Scientist: The binder covers a surface made mostly of beta strands, where aromatic and aliphatic side chains lie among charged ones. The target is a PPC domain-containing protein from Alphaproteobacteria.

Its sequence is: MRYKLLEDIGGRRKFVLALDAGENAIESITAFAQDHDLGATSLTGIGAFAQASLGYFNPATKEFRQNDITDQTEVLSMIGNIAVEADGKHKLHVHVVLGCIDATTRGGHLIEASVRPTLEIVLEESPAHLARGVDAKSGLVLLQP

The starting minibinder, 65 residues long, is: LKYDEIVTLDELDESFRANGFSPKAFEGLSLDEAEKLYRLMVSFDFPPEYIEAAKEAVEEKRRQQ

A model of the two together, with the target as the first chain:
Amino acid sequence: MRYKLLEDIGGRRKFVLALDAGENAIESITAFAQDHDLGATSLTGIGAFAQASLGYFNPATKEFRQNDITDQTEVLSMIGNIAVEADGKHKLHVHVVLGCIDATTRGGHLIEASVRPTLEIVLEESPAHLARGVDAKSGLVLLQP
Amino acid sequence: LKYDEIVTLDELDESFRANGFSPKAFEGLSLDEAEKLYRLMVSFDFPPEYIEAAKEAVEEKRRQQ
Repeated sequence: MRYKLLEDIGGRRKFVLALDAGENAIESITAFAQDHDLGATSLTGIGAFAQASLGYFNPATKEFRQNDITDQTEVLSMIGNIAVEADGKHKLHVHVVLGCIDATTRGGHLIEASVRPTLEIVLEESPAHLARGVDAKSGLVLLQP
Repeated sequence: LKYDEIVTLDELDESFRANGFSPKAFEGLSLDEAEKLYRLMVSFDFPPEYIEAAKEAVEEKRRQQ
């Protein structure tokens, strides 16, 4: 992995990451987040996976389904966030849309994936008032500056 | 507990509660099934007591290989 700090304004940082072939996307980004103490951070990415494991939760049946993709895919969309849990661990929550060789797509909750040949990630820390100002009654913190 | 790439939340809850949140919740799973289910549970942010028991179950199965 290689990275560059793009911005550091008022303690809010923006990074670009370039993951290399053979790296695990979830593990590598989680380790980066822990090493740089990134919490309340948004994540976007593009690139390619050699293989991926996707999850789906059906709220009606409470069923978890795991779909393993063993073929090369294009990462058409990668969107998520990083949060720090009560135990101090950094946790990724990431959804993807993957382009297959036949131009079909498969998507879901990203459980794990190996990068090949590259994955390009932008990380942006959230403003402190967005991370702290959630009103449990309204849920409109972003609307009440 | 059975896991063939599909499991319900109720099945997981029942298995862990019946086994006191111990590695026995994964009894009957192969190592591969246990590893996949553990990764799924981590990625969906299950509570720490579930994750700790599942992790220990995977480690025990690895030692038996």

Colleague: A short binder strand pairs with the target's backbone around F64, and the binder's second helix rests alongside. All structures and binding effects here come from computation, not measurement. Each trial is compared with the template, the best design so far.

Scientist: What does F46->N do, in the loop after the second helix?

Colleague: Predicted binding is reduced. Binder F46 lies against target F64, while the asparagine variant cannot be placed reliably. A small polar amide is probably a poor partner for that ring.

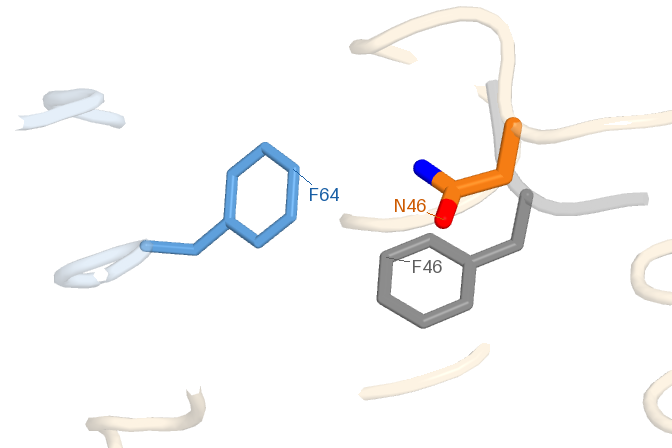
Binder change F46->N beside target F64, with the old side chain gray, the new one orange and target residues blue. Throughout, dashed lines are the polar contacts of just the one model drawn; a bond that most other predictions lack is treated as absent in the text.

Scientist: And E5->R, just before the strand, with F44->I in the second helix?

Colleague: The pair is predicted to destabilize the complex. Binder E5 shares a backbone hydrogen bond with target Q66, and F44 nestles against target G55, Y56, F64 and H109. Isoleucine may fill that site poorly, but the new pose is uncertain and either change could be responsible.

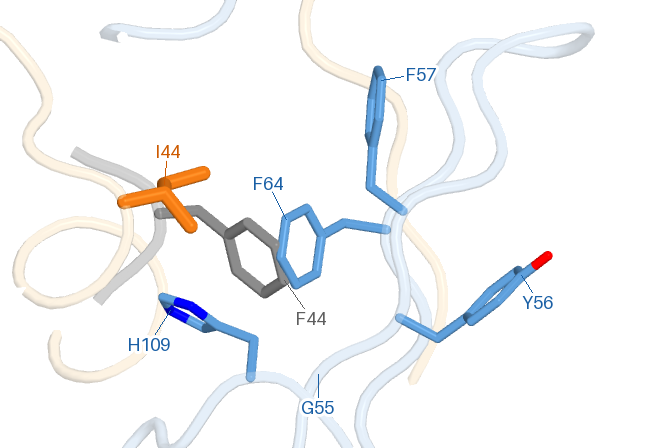
Binder change F44->I among target G55, Y56, F57, F64 and H109.

Scientist: What about K36->R, in the same helix?

Colleague: Predicted binding is improved, and R36 enters the template. Arginine keeps lysine's salt bridge to target D68 and also leans on target Q66, plausibly because its flat, charged tip offers more surface. Nearby, binder L40 reaches Q66 too, and binder E5 trades an approach to the like-charged D68 for a salt bridge with target R65.

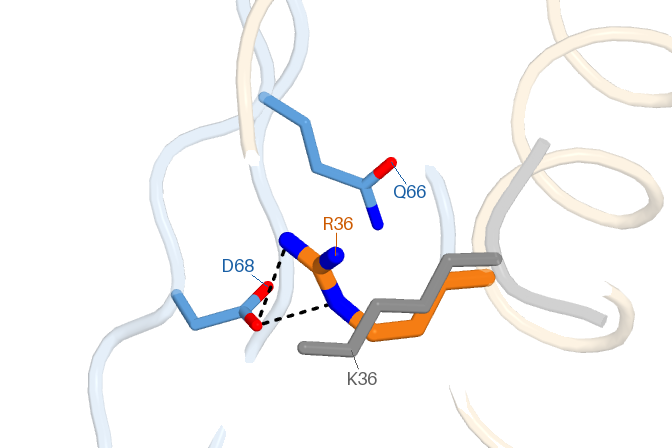
Binder change K36->R with target Q66 and D68.

Scientist: How does the trial combining L40->F in that helix with F46->L fare?

Colleague: It is predicted to destabilize the complex greatly. In the template, L40 sits against target F64, Q66 and I111, and F46 also meets F64. Both replacements remain hydrophobic, so shape may be the trouble, but there is no trustworthy pose to check.

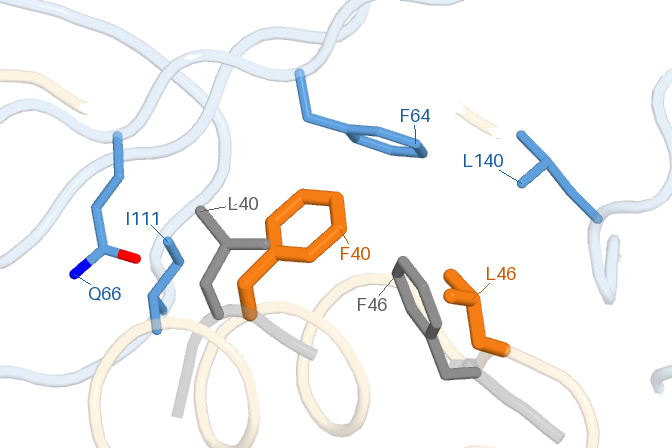
Binder changes L40->F and F46->L near target F64, Q66, I111 and L140.

Scientist: Suppose the second helix takes V42->A?

Colleague: Predicted binding is essentially unchanged, so the template stays. Binder positions 42 and 43 lose their backbone hydrogen bonds to target K91, while binder F46 and P47 gain contact with target L140 and V141, respectively. These shifts may cancel out.

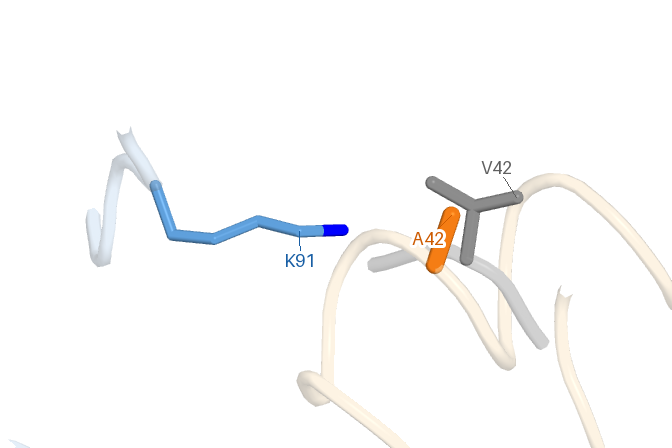
Binder change V42->A next to target K91.

Scientist: What happens with L40->V and F44->P?

Colleague: Predicted binding is sharply reduced, and no dependable pose emerges. Both original side chains touch target F64. Valine has less reach than leucine, and proline removes an aromatic ring and can distort a helix, so either could contribute.

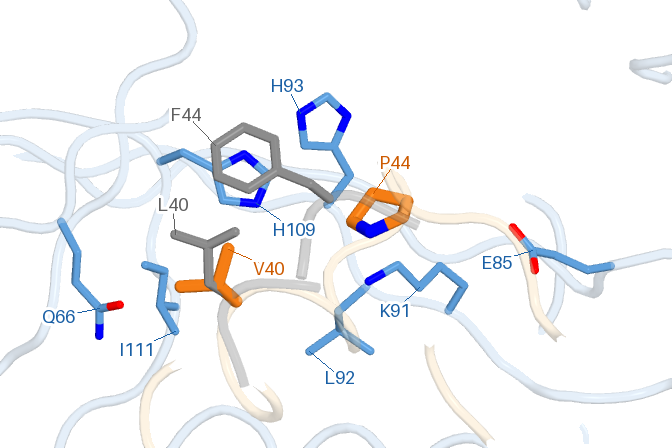
Binder changes F44->P and L40->V, laid onto the template's pose, near target Q66, K91, H93, H109 and I111.

Scientist: And T8->Y in the strand, together with F44->Q?

Colleague: A large destabilization is predicted. Binder T8 normally rests on target E63, and F44 sits among the target's rings. Tyrosine adds bulk at the first site and glutamine brings polarity to the second, but the variant's placement is too uncertain to say which matters.

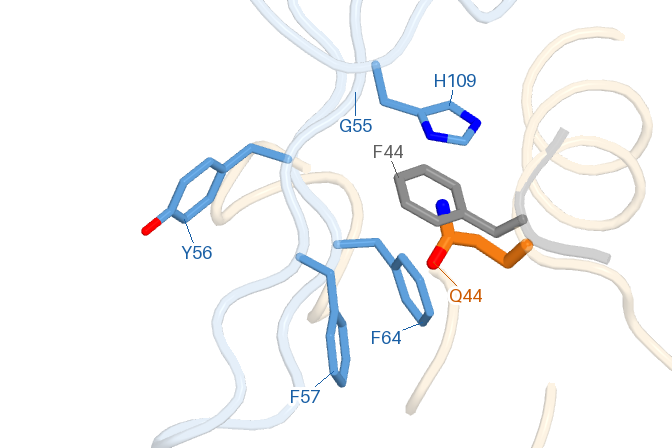
Binder change F44->Q, laid onto the template's pose, with target G55, Y56, F57, F64 and H109.

Scientist: What does L40->M do alone?

Colleague: It reduces predicted binding. Methionine still touches target F64 and I111 but misses Q66, and binder S43 loses its backbone bond to target K91. Leucine's branched shape seems to fit better than a flexible chain of similar size.

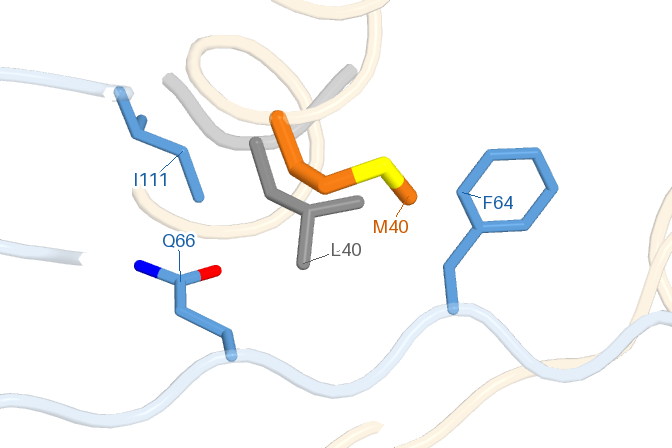
Binder change L40->M against target F64, Q66 and I111.

Scientist: How about E5->K with F46->V?

Colleague: Together they are predicted to destabilize the complex severely. Reversing the charge at binder position 5 moves its salt bridge from target R65 to E63, and binder D4 takes over the backbone bond to target Q66. Binder Y3 and I6 lose their usual contacts, suggesting that the segment slips. Meanwhile, V46 only grazes target F64, L140 and V141, so both sites are disturbed.

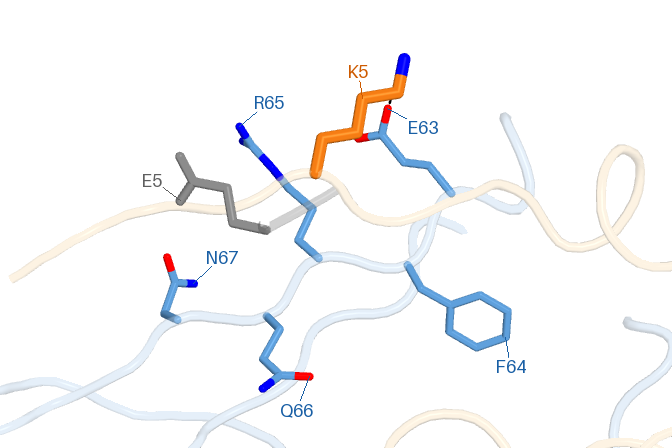
Binder change E5->K along target E63, F64, R65, Q66 and N67.

Scientist: What comes of T8->D and F46->Y?

Colleague: Predicted binding falls a long way, and the binder's position is unresolved. Aspartate puts a negative charge where T8 touches target E63, while tyrosine adds a hydroxyl where F46 meets target F64. Repulsion and a buried polar group are both possible causes.

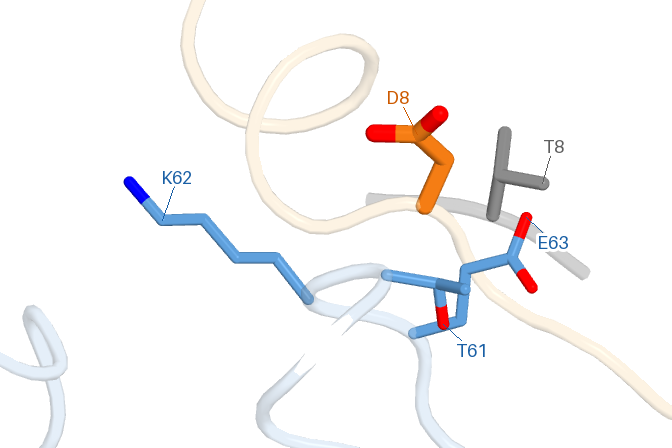
Binder change T8->D near target T61, K62 and E63.

Scientist: And I6->V in the strand, paired with F44->W?

Colleague: Predicted binding is about the same, and the pair is not kept. Valine preserves isoleucine's contacts with target E63 and R65. Tryptophan retains phenylalanine's partners and adds target F57, I111 and L140, but binder V42 and S43 lose their backbone bonds to target K91. The site appears to have room for a larger ring, though the extra contacts bring no net gain in this pairing.

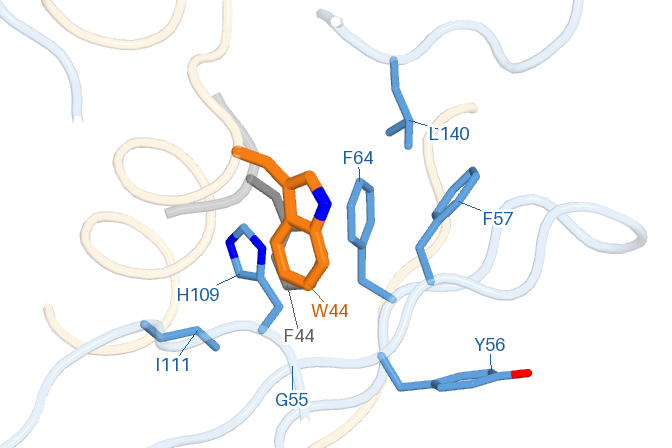
Binder change F44->W among target G55, Y56, F57, F64, H109, I111 and L140.

Scientist: What if I6->V comes with F46->L instead?

Colleague: That is predicted to stabilize the complex, and both changes join the template. V6 still lies on target E63 and R65, while position 46 shifts from target F64 to L140. Binder V7 gains contact with target F64, F44 with target F57, and D45 with target R132. The smaller side chains may let the binder settle closer, though neither earns the credit alone.

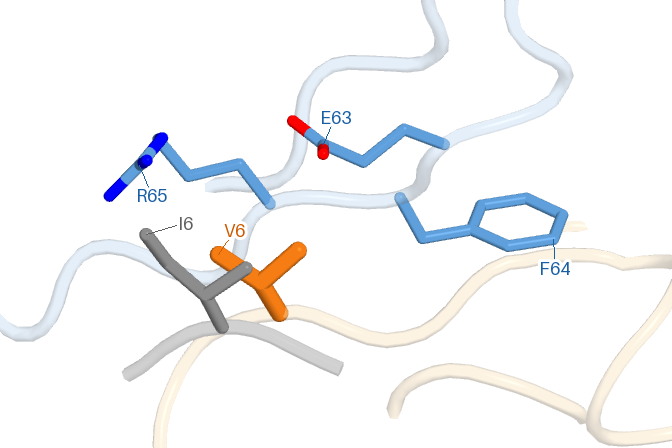
Binder change I6->V beside target E63, F64 and R65.

Scientist: Near the binder's N terminus, what does Y3->S do?

Colleague: Predicted binding is greatly reduced. Tyrosine both hydrogen-bonds to target Q66 and lies against it, whereas serine makes no lasting contact. Binder L40 also loses target Q66 and I111, and D45 loses its packing against target R132, although S43 gains a bond to the backbone of target L110. The ring may therefore brace more than its own corner.

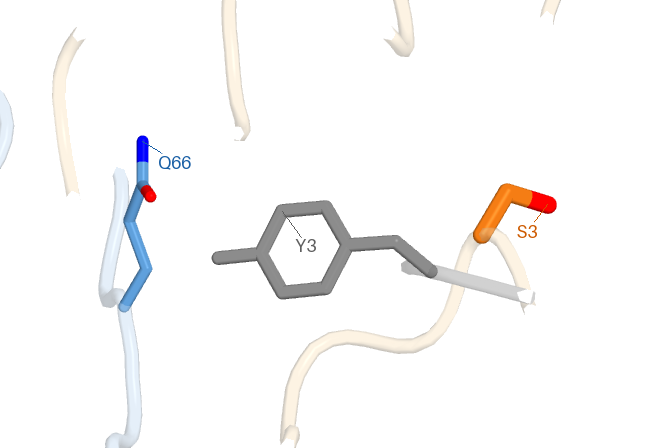
Binder change Y3->S with target Q66.

Scientist: And the trial with Y3->V and L40->E?

Colleague: The complex is predicted to be strongly destabilized, with no reliable pose. Valine cannot supply tyrosine's side-chain hydrogen bond to target Q66, and glutamate would put charge against hydrophobic target F64 and I111. Either could be costly.

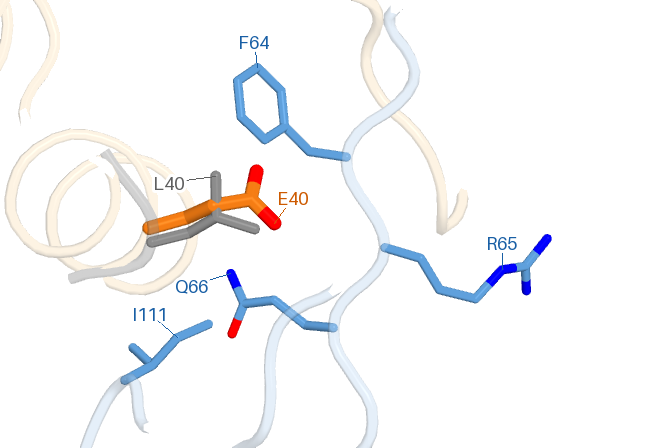
Binder change L40->E near target F64, R65, Q66 and I111.

Scientist: How do E5->G and, in the second helix, S43->A fare?

Colleague: They improve predicted binding, and both are carried forward. Glycine keeps the backbone bond to target Q66 but gives up the salt bridge with R65. Alanine keeps the backbone bond to target H109 and the contact with I111, losing the bond to K91. Those losses do not explain the gain. Alanine's preference for helices might help, but its share is not isolated.

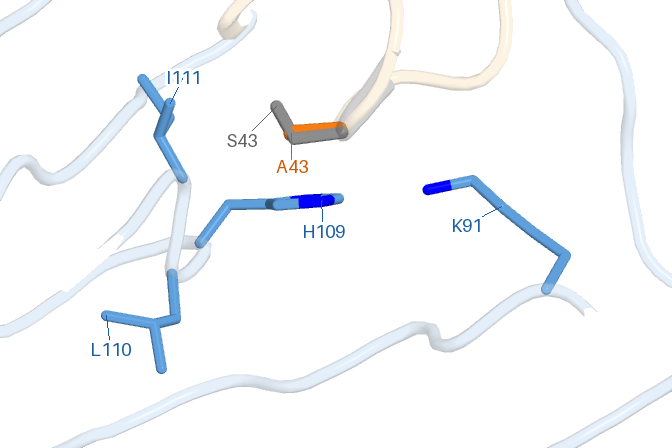
Binder change S43->A with target K91, H109, L110 and I111.

Scientist: What about D45->S, in the loop that follows?

Colleague: It leaves predicted binding roughly unchanged, and the template keeps D45. Serine retains the backbone bond and packing with target V141. It loses the salt bridge to target R132 and the contact with K91, but also removes a negative charge near target E85, which may compensate.

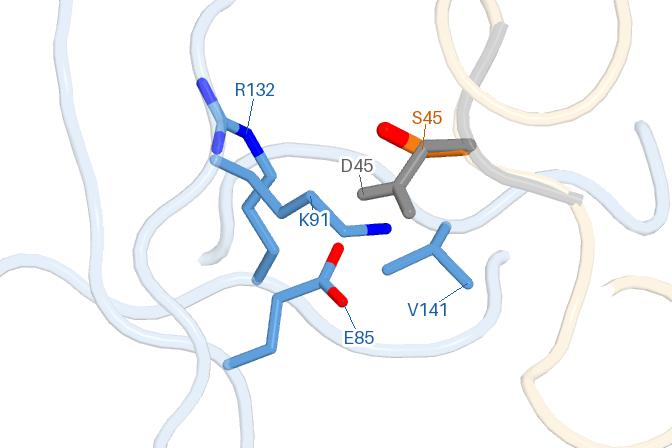
Binder change D45->S among target E85, K91, R132 and V141.

Scientist: And L40->F with E52->R, in the third helix?

Colleague: Predicted binding is much reduced. Phenylalanine keeps leucine's partners and adds target G55 and R65, while arginine abolishes the salt bridge from binder E52 to target K89. The lost charge pair, crowding at position 40, or both may be to blame.

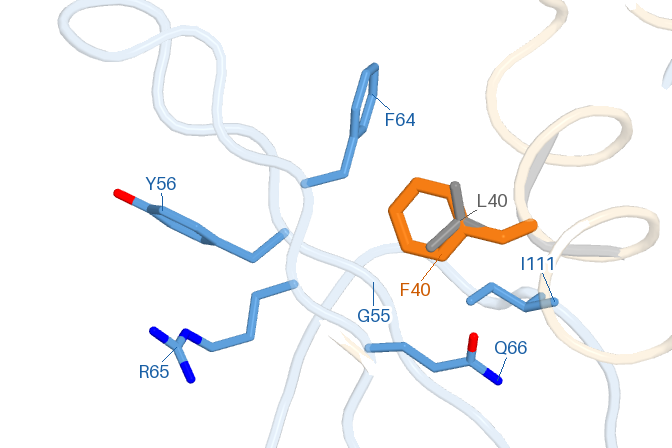
Binder change L40->F against target G55, Y56, F64, R65, Q66 and I111.

Scientist: What does V7->I do in the strand?

Colleague: It is predicted to be about neutral, so valine stays. Both residues touch target F64 and hydrogen-bond to its backbone. Both are also beta-branched and suit strands, which probably explains the tie.

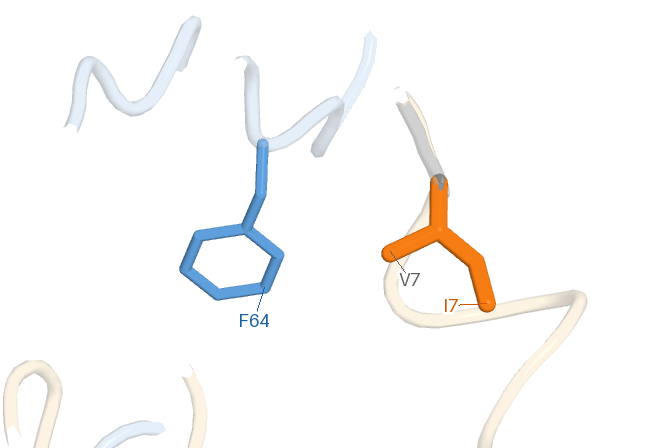
Binder change V7->I beside target F64.

Scientist: And Y3->H with A43->N?

Colleague: These are predicted to destabilize the complex substantially. Histidine fails to hold target Q66, and binder R36 loses that contact too. Asparagine still touches target I111, but exchanges the bond to H109 for one to the backbone of L110. Binder K55 also ends up near the like-charged target K89. The two changes' effects cannot be separated.

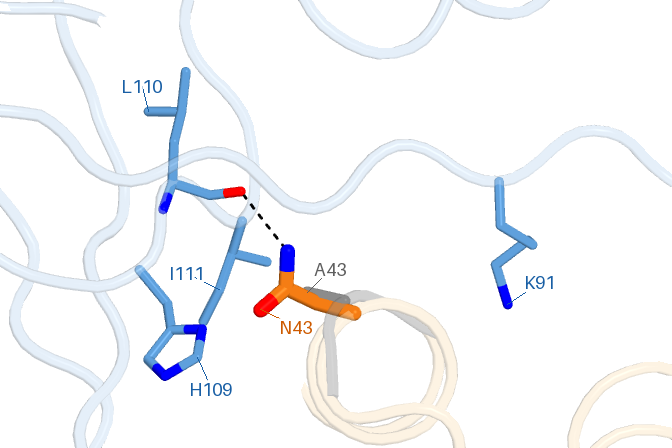
Binder change A43->N near target K91, H109, L110 and I111.

Scientist: Which design ranks highest overall?

Colleague: The one carrying E5->G, I6->V, K36->R, S43->A and F46->L. Its predicted binding is far better than the starting design's, and its interface is modelled with confidence, with binder L46 now resting on target F64.

Its sequence is: LKYDGVVTLDELDESFRANGFSPKAFEGLSLDEAERLYRLMVAFDLPPEYIEAAKEAVEEKRRQQ

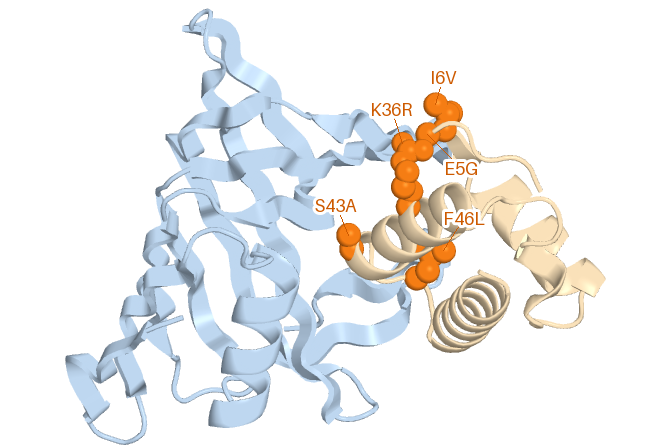
The whole final complex, with the target pale blue, the binder pale orange and side chains that differ from the start as orange spheres.

Scientist: So what does this target want from a binder?

Colleague: The predictions favor backbone pairing from binder positions 5, 7 and 9 to target Q66, F64 and K62, with hydrophobic side chains gathered around F64. On the binder, that means valine or isoleucine at 7, leucine at 40 and an aromatic ring at 44. Leucine at 46 does well alongside valine at 6, as does alanine at 43 alongside glycine at 5. At the polar edge, the predictions favor tyrosine at 3 to hold target Q66 and arginine at 36 to span target Q66 and D68. Binder positions 42 and 45 tolerate smaller residues.

The clearest things to avoid are serine at 3, methionine at 40 and asparagine at 46, each of which lowers predicted binding alone. With less certainty, because they come from paired changes, the predictions also disfavor nonaromatic residues at 44, other replacements for leucine at 40, a bulky or acidic residue at 8, and positive charge at 5 or 52.